# Shaping a nanobody against a Pyrobaculum aerophilum regulator

Target, a conjectural transcriptional regulator from Pyrobaculum aerophilum: MISDVLDRLLRAYRHMLIEKAVSMGLTELQLSALLAAAEGVNTVVKLADRLMVAQPTATDTLLALEKKGFITRHRVGKTTVIKLTEKGVKPSRR

Starting nanobody (VHH): EVQLVESGGGLVQTGDSLRLSCAASGSIFRLNPFAWFRQAPGKQRELVARVDSDGSTTYADFAKVRFTISRDTAKQTVYLQMSSLRPEDTAVYYCAVSILFRPYWGQGTQVTVSS

The two are predicted to dock like this:
């Protein structure tokens, strides 16, 4: 079944994501947010939907990434838009 | 492909209880995070409750006391038990599952709470 294959892939991907996050000094959620931003998820609302978390949690996650230099936040009208920094595009060589 | 079918919505009165069901197709497992979201007319979609792969649950502040998310892995079904419903709970309720950190959404079920 295609769903069985997807479940096995999810398990393997989660383990890989955890290891990658540790190597970058990020939580799993923080790395997931960074990856979503790289795919064009550029607002808090869209990120909260993508990560399936409440908006305050998405905001806290973005603040942590900004503090660590992976993203910047910019106001465009009433919306805060997220952009990756150079570090966020190529976050690690290690 | 993932398909989620919500059911259990309807018209109820203030103070009533209602249980929403989200049936998942395929081999969607206890290891996938599931969530209920809702979207009221003119508002942004918001988290109601989430159950993670380890069974832990998370609730929005408005839902912490009145709503309970649960999972029946054998039936591949996720439930949202809603109690003490208020007109403010009127919304389309969506079930979602996270696969490879991407959400897959159901079509939604309408819940309408009259005064």
């Amino acid at each position: 079944m295609i769903s069985d294959v997807l479940d096995r892939l999810l398990r393997a991907y989660r383990h890989m994501l955890i290891e990658k996050a540790v190597s970058m000094g990020l939580t799993e959620l923080q790395l997931s947010a960074l990856l979503a931003a790289a795919e064009g998820v550029n607002t808090v609302v869209k990120l909260a939907d993508r990560l399936m978390v409440a908006q305050p949690t998405a905001t806290d996650t973005l603040l942590a990434l900004e503090k660590k230099g992976f993203i910047t936040r910019h106001r465009v009208g009433k919306t805060t838009v997220i952009k990756l920094t150079e570090k966020g595009v190529k976050p690690s060589r290690r | 492909e993932v398909q989620l079918v919500e059911s259990g919505g309807g018209l109820v009165q203030t103070g009533d209880s209602l249980r929403l069901s989200c049936a998942a197709s395929g081999s969607i497992f206890r290891l996938n995070p599931f969530a209920w979201f809702r979207q009221a007319p003119g508002k942004q979609r918001e988290l109601v409750a989430r159950v993670d792969s380890d069974g832990s649950t998370t609730y929005a502040d408005f839902a912490k006391v009145r709503f309970t998310i649960s999972r029946d892995t054998a039936k591949q079904t996720v439930y949202l038990q809603m109690s003490s419903l208020r007109p403010e709970d009127t919304a389309v309720y969506y079930c979602a599952v996270s696969i490879l950190f991407r959400p897959y959404w159901g079509q939604g079920t309408q819940v309408t709470v009259s005064s």

The site comprised several helical stretches of the target and a hydrophobic loop, Met52 to Ala54. The nanobody met it with both its CDR loops and its framework. Residues are numbered sequentially along each chain, not by an antibody scheme.

All structures and binding outcomes here were computed, and none came from an experiment. Each design was compared with the baseline, the best sequence up to that point.

## 1. F29N

Binder Phe29, in CDR1, lay against target Asp7. Asparagine in its place was predicted to be tolerated, and the starting nanobody remained the baseline. Asn29 kept the contact and added a hydrogen bond to Asp7, perhaps offsetting the loss of the ring.

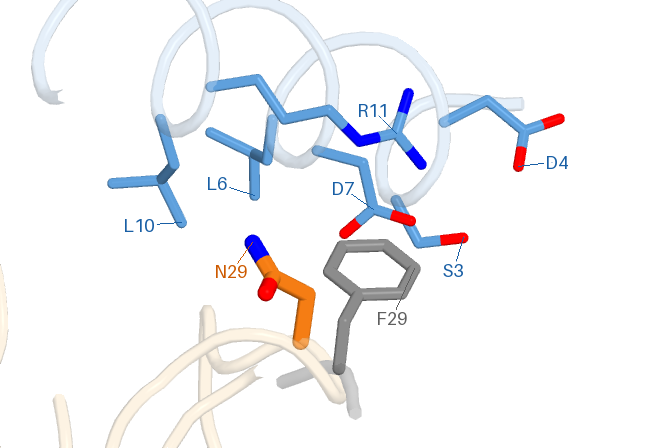
F29N near target Asp7 and Arg11, with the old side chain gray, the new one orange and target residues blue. Only one of the repeated predictions is pictured each time, with dashes for its possible hydrogen bonds; only those that persist from model to model count as bonds in the text.

## 2. S27D/A35R/F101M/R102H

In CDR1, Ser27 had no lasting contact and Ala35 grazed target Met52. In CDR3, Phe101 lay against target Tyr13, Arg14, Leu17 and Ser32, while Arg102 formed a salt bridge with target Glu39. Predicted binding was far weaker, and the set was dropped. The complex could not be modelled reliably, and no single substitution could be blamed.

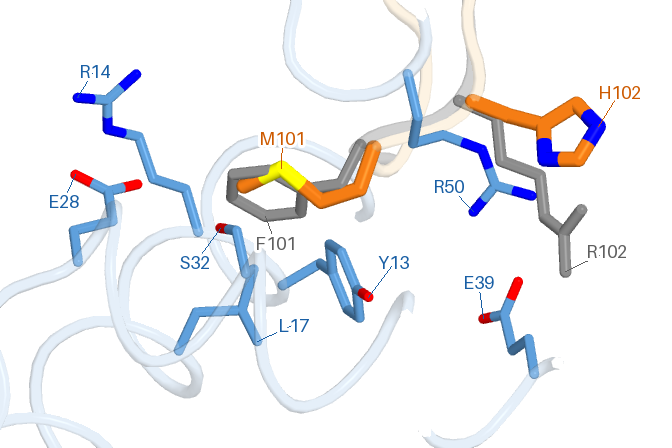
F101M/R102H with target Tyr13, Leu17, Glu39 and Arg50.

## 3. P103A

Pro103 in CDR3 rested on target Arg50 and Met52. Alanine left predicted binding about level, so the baseline stood. Ala103 retained only the Met52 contact, suggesting that the proline ring was dispensable.

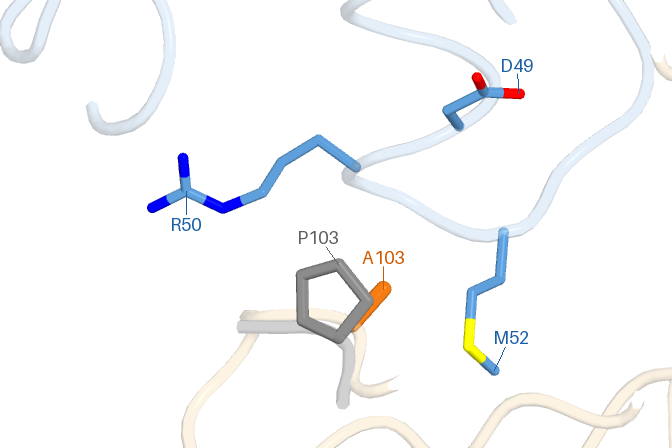
P103A beside target Asp49, Arg50 and Met52.

## 4. S27A/F34Y/S98Y/L100M

In CDR1, Ser27 had no steady partner and Phe34 brushed target Met52. In CDR3, Ser98 contacted the same methionine, and Leu100 met target Leu10 and Tyr13. These substitutions were expected to hurt greatly and were discarded. No dependable pose emerged. Tyrosine at 98 may have crowded Met52, but it was never tested alone.

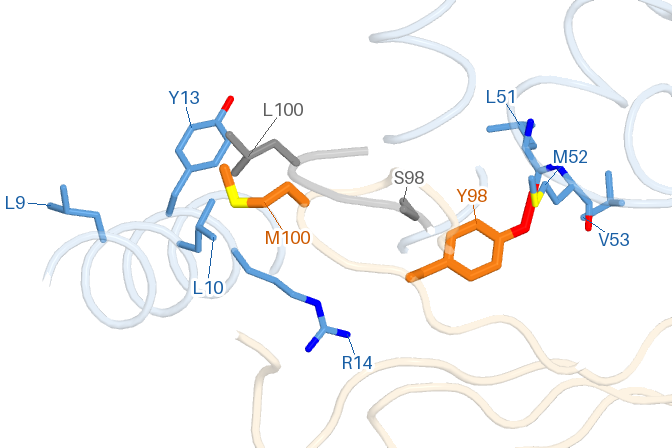
S98Y/L100M with target Leu10, Tyr13 and Met52.

## 5. R102G

Binder Arg102 paired with target Glu39 but also lay near the like charge of target Arg50. Glycine was expected to reduce affinity and was not kept. The binding arrangement became uncertain. Glycine removes the charge and also makes a backbone more flexible, so a loosened CDR3 was one possible cause.

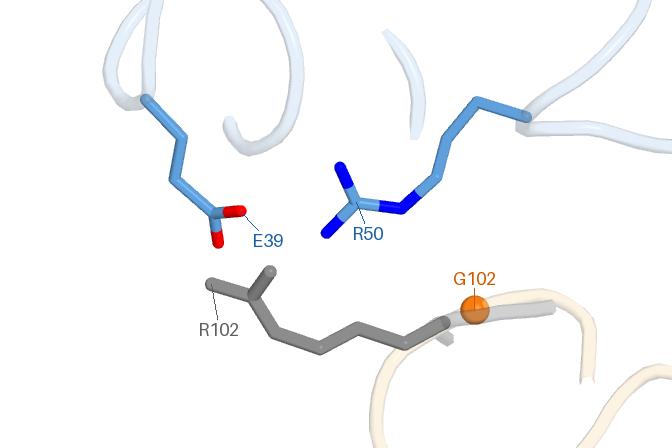
R102G near target Glu39 and Arg50.

## 6. N32D/S53I/L100M/F101L

Asn32 in CDR1 and Ser53 in CDR2 only skimmed target Leu10 and Arg14, respectively, while binder Leu100 and Phe101 covered the helix around target Tyr13. The combination was predicted to be tolerated, without displacing the baseline.

Asp32 held no steady contact, Ile53 leaned on target Arg14, Met100 preserved the contacts of leucine, and Leu101 lay against target Ser32 and Leu35. Gains and losses in packing may have cancelled.

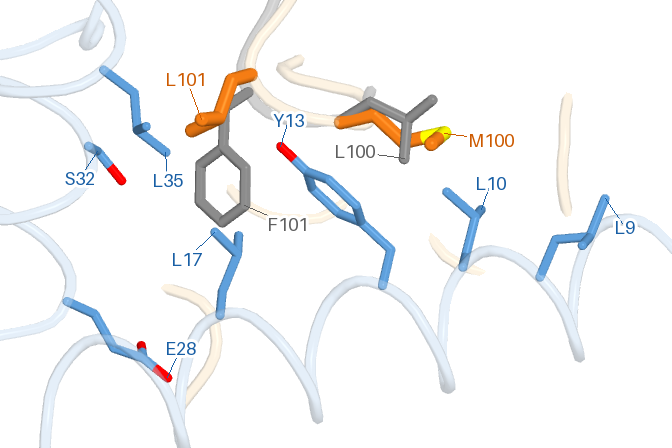
L100M/F101L with target Leu10, Tyr13, Ser32 and Leu35.

## 7. S27Q/L31G/R50H/S53T

In CDR1, Ser27 lacked a partner and Leu31 rested on target Arg11. In CDR2, Arg50 hydrogen-bonded to the backbone of target Leu51 and Met52, and Ser53 grazed target Arg14. The set was predicted to be severely damaging and was rejected. The nanobody could not be placed with confidence. Histidine might have been too short to reach that backbone, though the other substitutions could also have mattered.

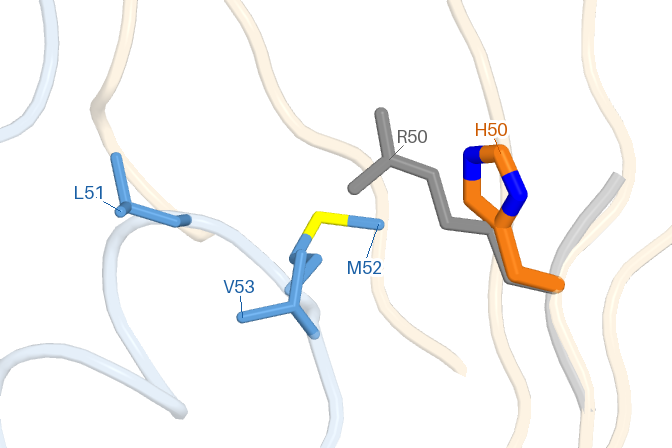
R50H laid onto the earlier design's pose, beside target Leu51, Met52 and Val53.

## 8. A96Y/S98V/F101D/P103T

In CDR3, Ala96, Ser98 and Pro103 all touched target Met52, and Phe101 lay on the surface around target Tyr13 and Leu17. Predicted binding was weaker, leaving the baseline in place. With no trustworthy pose, crowding at Met52 and the cost of burying aspartate remained only guesses.

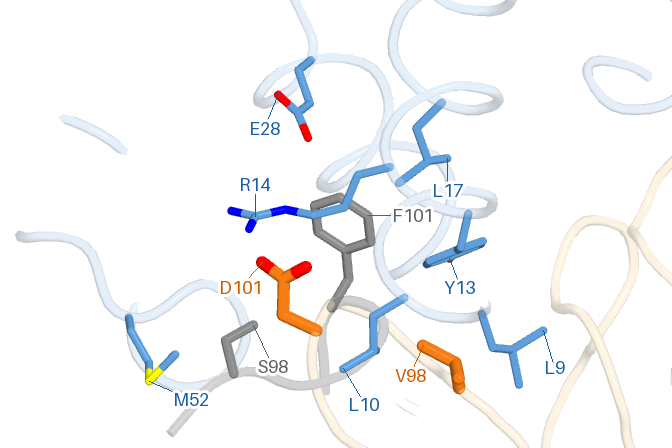
S98V/F101D with target Tyr13, Leu17, Glu28 and Met52.

## 9. A35L

Ala35 in CDR1 made only glancing contact with target Met52. Leucine was expected to reduce affinity sharply and was not adopted. Although the new contacts could not be established, this lone substitution suggested that there was little room for a larger side chain, even a hydrophobic one.

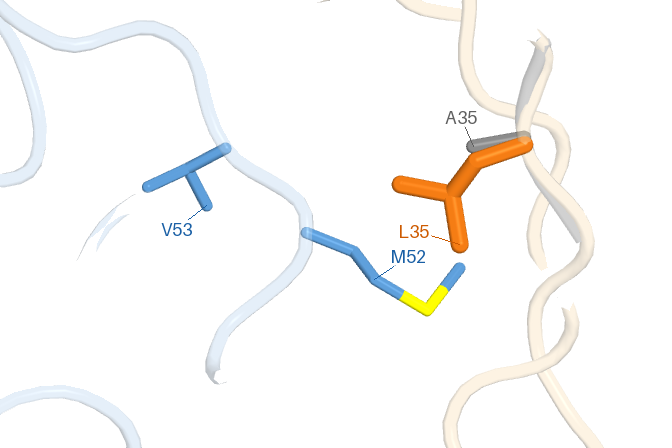
A35L overlaid on the earlier design's pose, near target Met52 and Val53.

## 10. R30S

Arg30 in CDR1 had no persistent contact with the target. Serine was expected neither to help nor to hurt, and was not carried forward. Ser30 brushed target Asp7, and binder Ala35 settled against target Met52, adjustments apparently too small to matter.

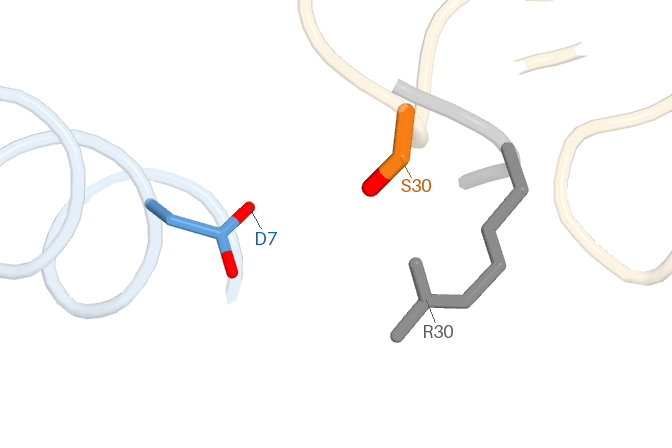
R30S near target Asp7.

## 11. F29S/F34L/V97N/R102K

Binder Phe29 touched target Asp7, Phe34 in CDR1 and Val97 in CDR3 skimmed target Met52, and binder Arg102 paired with target Glu39. Together the substitutions were predicted to be damaging, and the baseline held. No reliable interface was available to explain why. Phe34 and Val97 may have supported the nanobody's own fold.

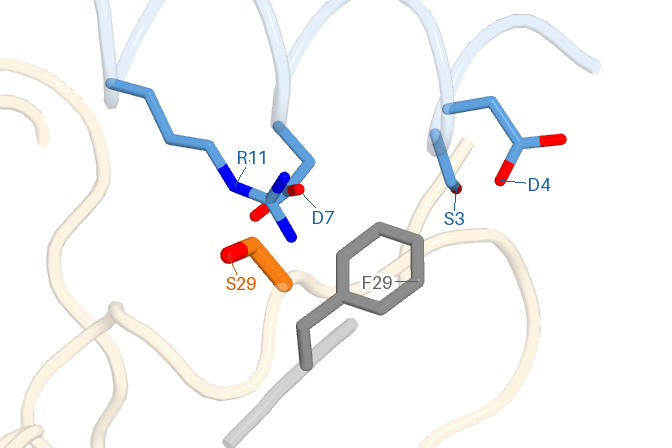
F29S placed on the earlier design's pose, near target Asp4, Asp7 and Arg11.

## 12. S27H/I28T/N32L/S98G

In CDR1, Ser27 and Ile28 had no stable contacts and Asn32 grazed target Leu10, while Ser98 in CDR3 met target Met52. This design was expected to hurt binding and was set aside. Its pose was uncertain, and the contacts gave no clear explanation.

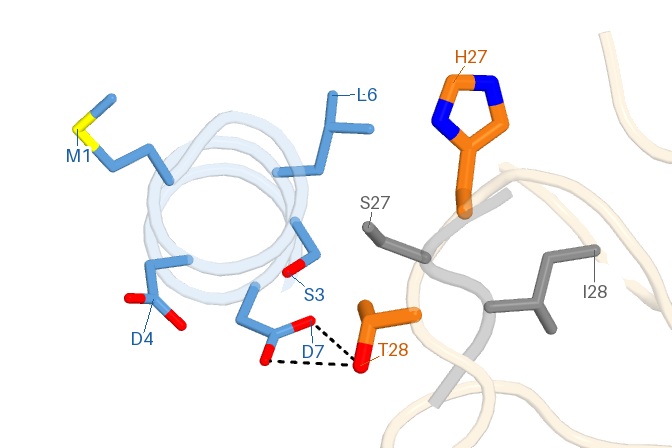
S27H/I28T near target Met1, Ser3, Asp4 and Asp7.

## 13. R102H

Histidine replaced binder Arg102, which paired with target Glu39 close to target Arg50. Predicted binding was essentially unchanged, and the baseline stayed. His102 made no lasting target contact, so the salt bridge appeared dispensable, possibly because repulsion from Arg50 had offset it. The glycine result in design 5 therefore probably reflected more than lost charge.

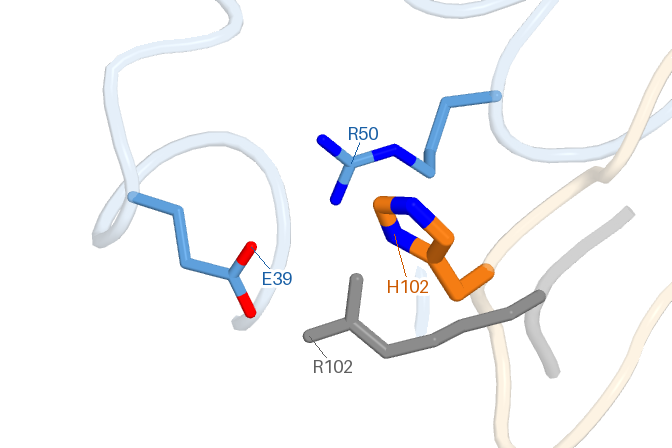
R102H with target Glu39 and Arg50.

## 14. F29N/T58K/F101Y/P103A

Binder Phe29 touched target Asp7, and Thr58 in CDR2 had no steady partner. Binder Phe101 met target Tyr13, Arg14, Leu17 and Ser32, while Pro103 rested on target Arg50 and Met52. The combination was predicted to be advantageous and became the new baseline.

Each new residue formed a hydrogen bond: Asn29 to target Asp7, Lys58 to target Thr57, Tyr101 to target Glu28, and Ala103, backbone to backbone, with target Arg50. Tyr101 also lay against target Glu28, Leu29 and Ser32. Binder Ala35 joined Ala103 against target Met52, while binder Arg50 lost its bond to target Leu51.

F29N and P103A had each been neutral alone, so the gain plausibly came from T58K, F101Y or the substitutions acting together.

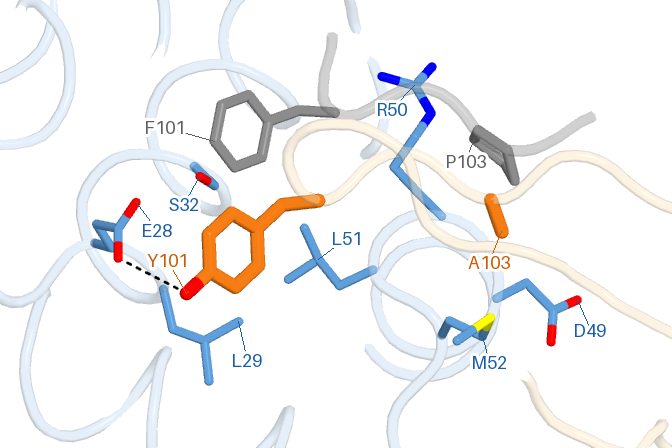
F101Y/P103A with target Glu28, Leu29, Ser32, Arg50 and Met52.

## 15. Y101V

In the new baseline, binder Tyr101 hydrogen-bonded to target Glu28 and lay against it, Leu29 and Ser32. With valine, predicted binding was much weaker, so tyrosine stayed.

Val101 lost those contacts and made a backbone hydrogen bond to target Arg50 instead. Binder Leu100 left target Leu10, and Ala103 lost its backbone bond. Binder Arg30 gained a salt bridge with target Asp7, and binder Leu31 and Leu47 met target Arg11 and Val53, respectively, but these did not compensate. The short, branched valine probably could not span the surface that tyrosine had covered.

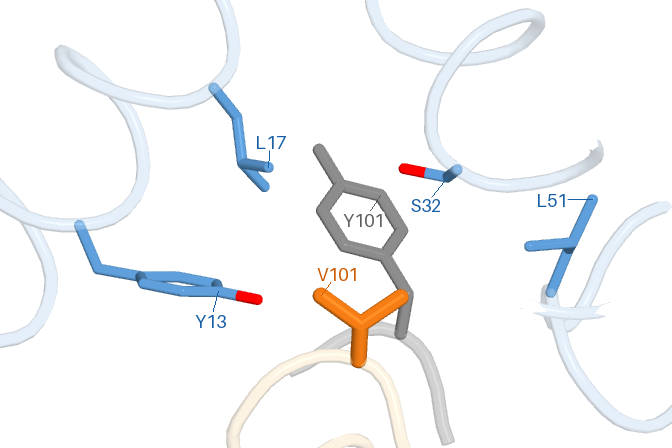
Y101V with the old binder laid onto the new pose, near target Tyr13, Leu17, Ser32 and Leu51.

## 16. R102Y

Binder Arg102 still paired with target Glu39, and now pressed against the like-charged target Arg50. Tyrosine was expected to enhance affinity, and this design became the baseline. Tyr102 gave up the salt bridge but stayed against Arg50. A neutral aromatic ring suits an arginine neighbour, and it probably relieved repulsion while supplying packing that histidine had not offered in the earlier baseline.

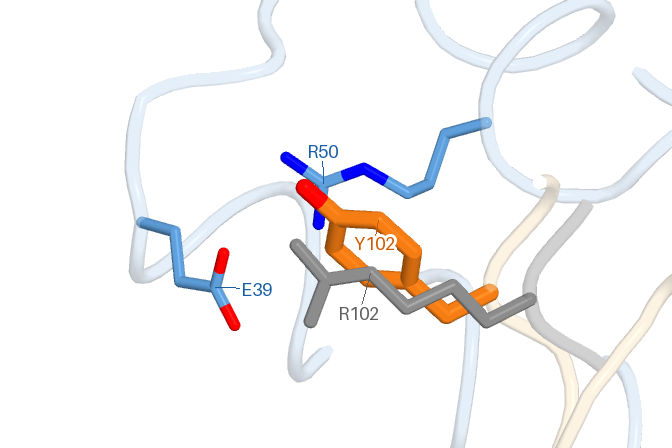
R102Y beside target Glu39 and Arg50.

## What the target wants from a binder

The best design carried F29N/T58K/F101Y/R102Y/A103 in place of the starting residues: EVQLVESGGGLVQTGDSLRLSCAASGSINRLNPFAWFRQAPGKQRELVARVDSDGSTKYADFAKVRFTISRDTAKQTVYLQMSSLRPEDTAVYYCAVSILYYAYWGQGTQVTVSS

Its predicted binding was far stronger than that of the starting nanobody, although confidence in the modelled interface was only moderate.

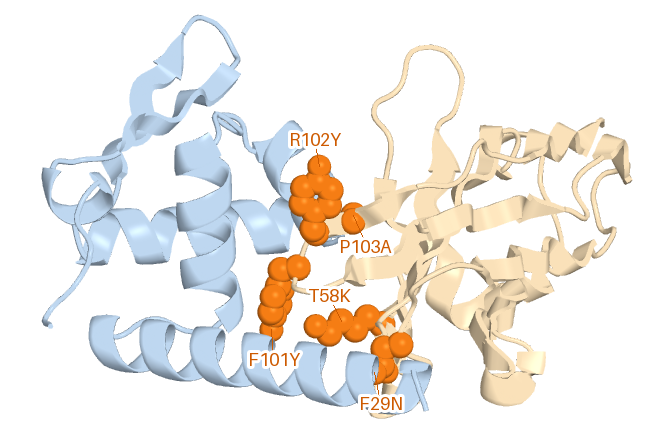
The whole final complex, with the target pale blue, the binder pale orange and side chains that differ from the start as orange spheres.

The predictions favored a close fit around target Met52, formed by small binder residues (Ala35, Ala96, Ser98 and Ala103) and Phe37, with binder Arg50 bonding to the methionine's backbone. The framework extended this patch: Arg45 and Trp105 met target Asp49, Leu47 met target Ala54, and Gln44 hydrogen-bonded to target Gln55. These framework residues were never varied.

Against the helices, the predictions favored a hydrophobic side chain at binder position 100 for target Leu10 and Tyr13, and a large one at 101, where tyrosine could also bond to target Glu28. At 102 they preferred tyrosine to a positive charge beside target Arg50. Polar residues at 29 and 58 fitted, though neither was shown to help alone.

The clearest things to avoid, by these predictions, were added bulk at 35, valine at 101 and glycine at 102. Enlarging binder residues 96 or 98 and replacing binder Arg50 also looked unfavorable, but were tried only alongside other substitutions.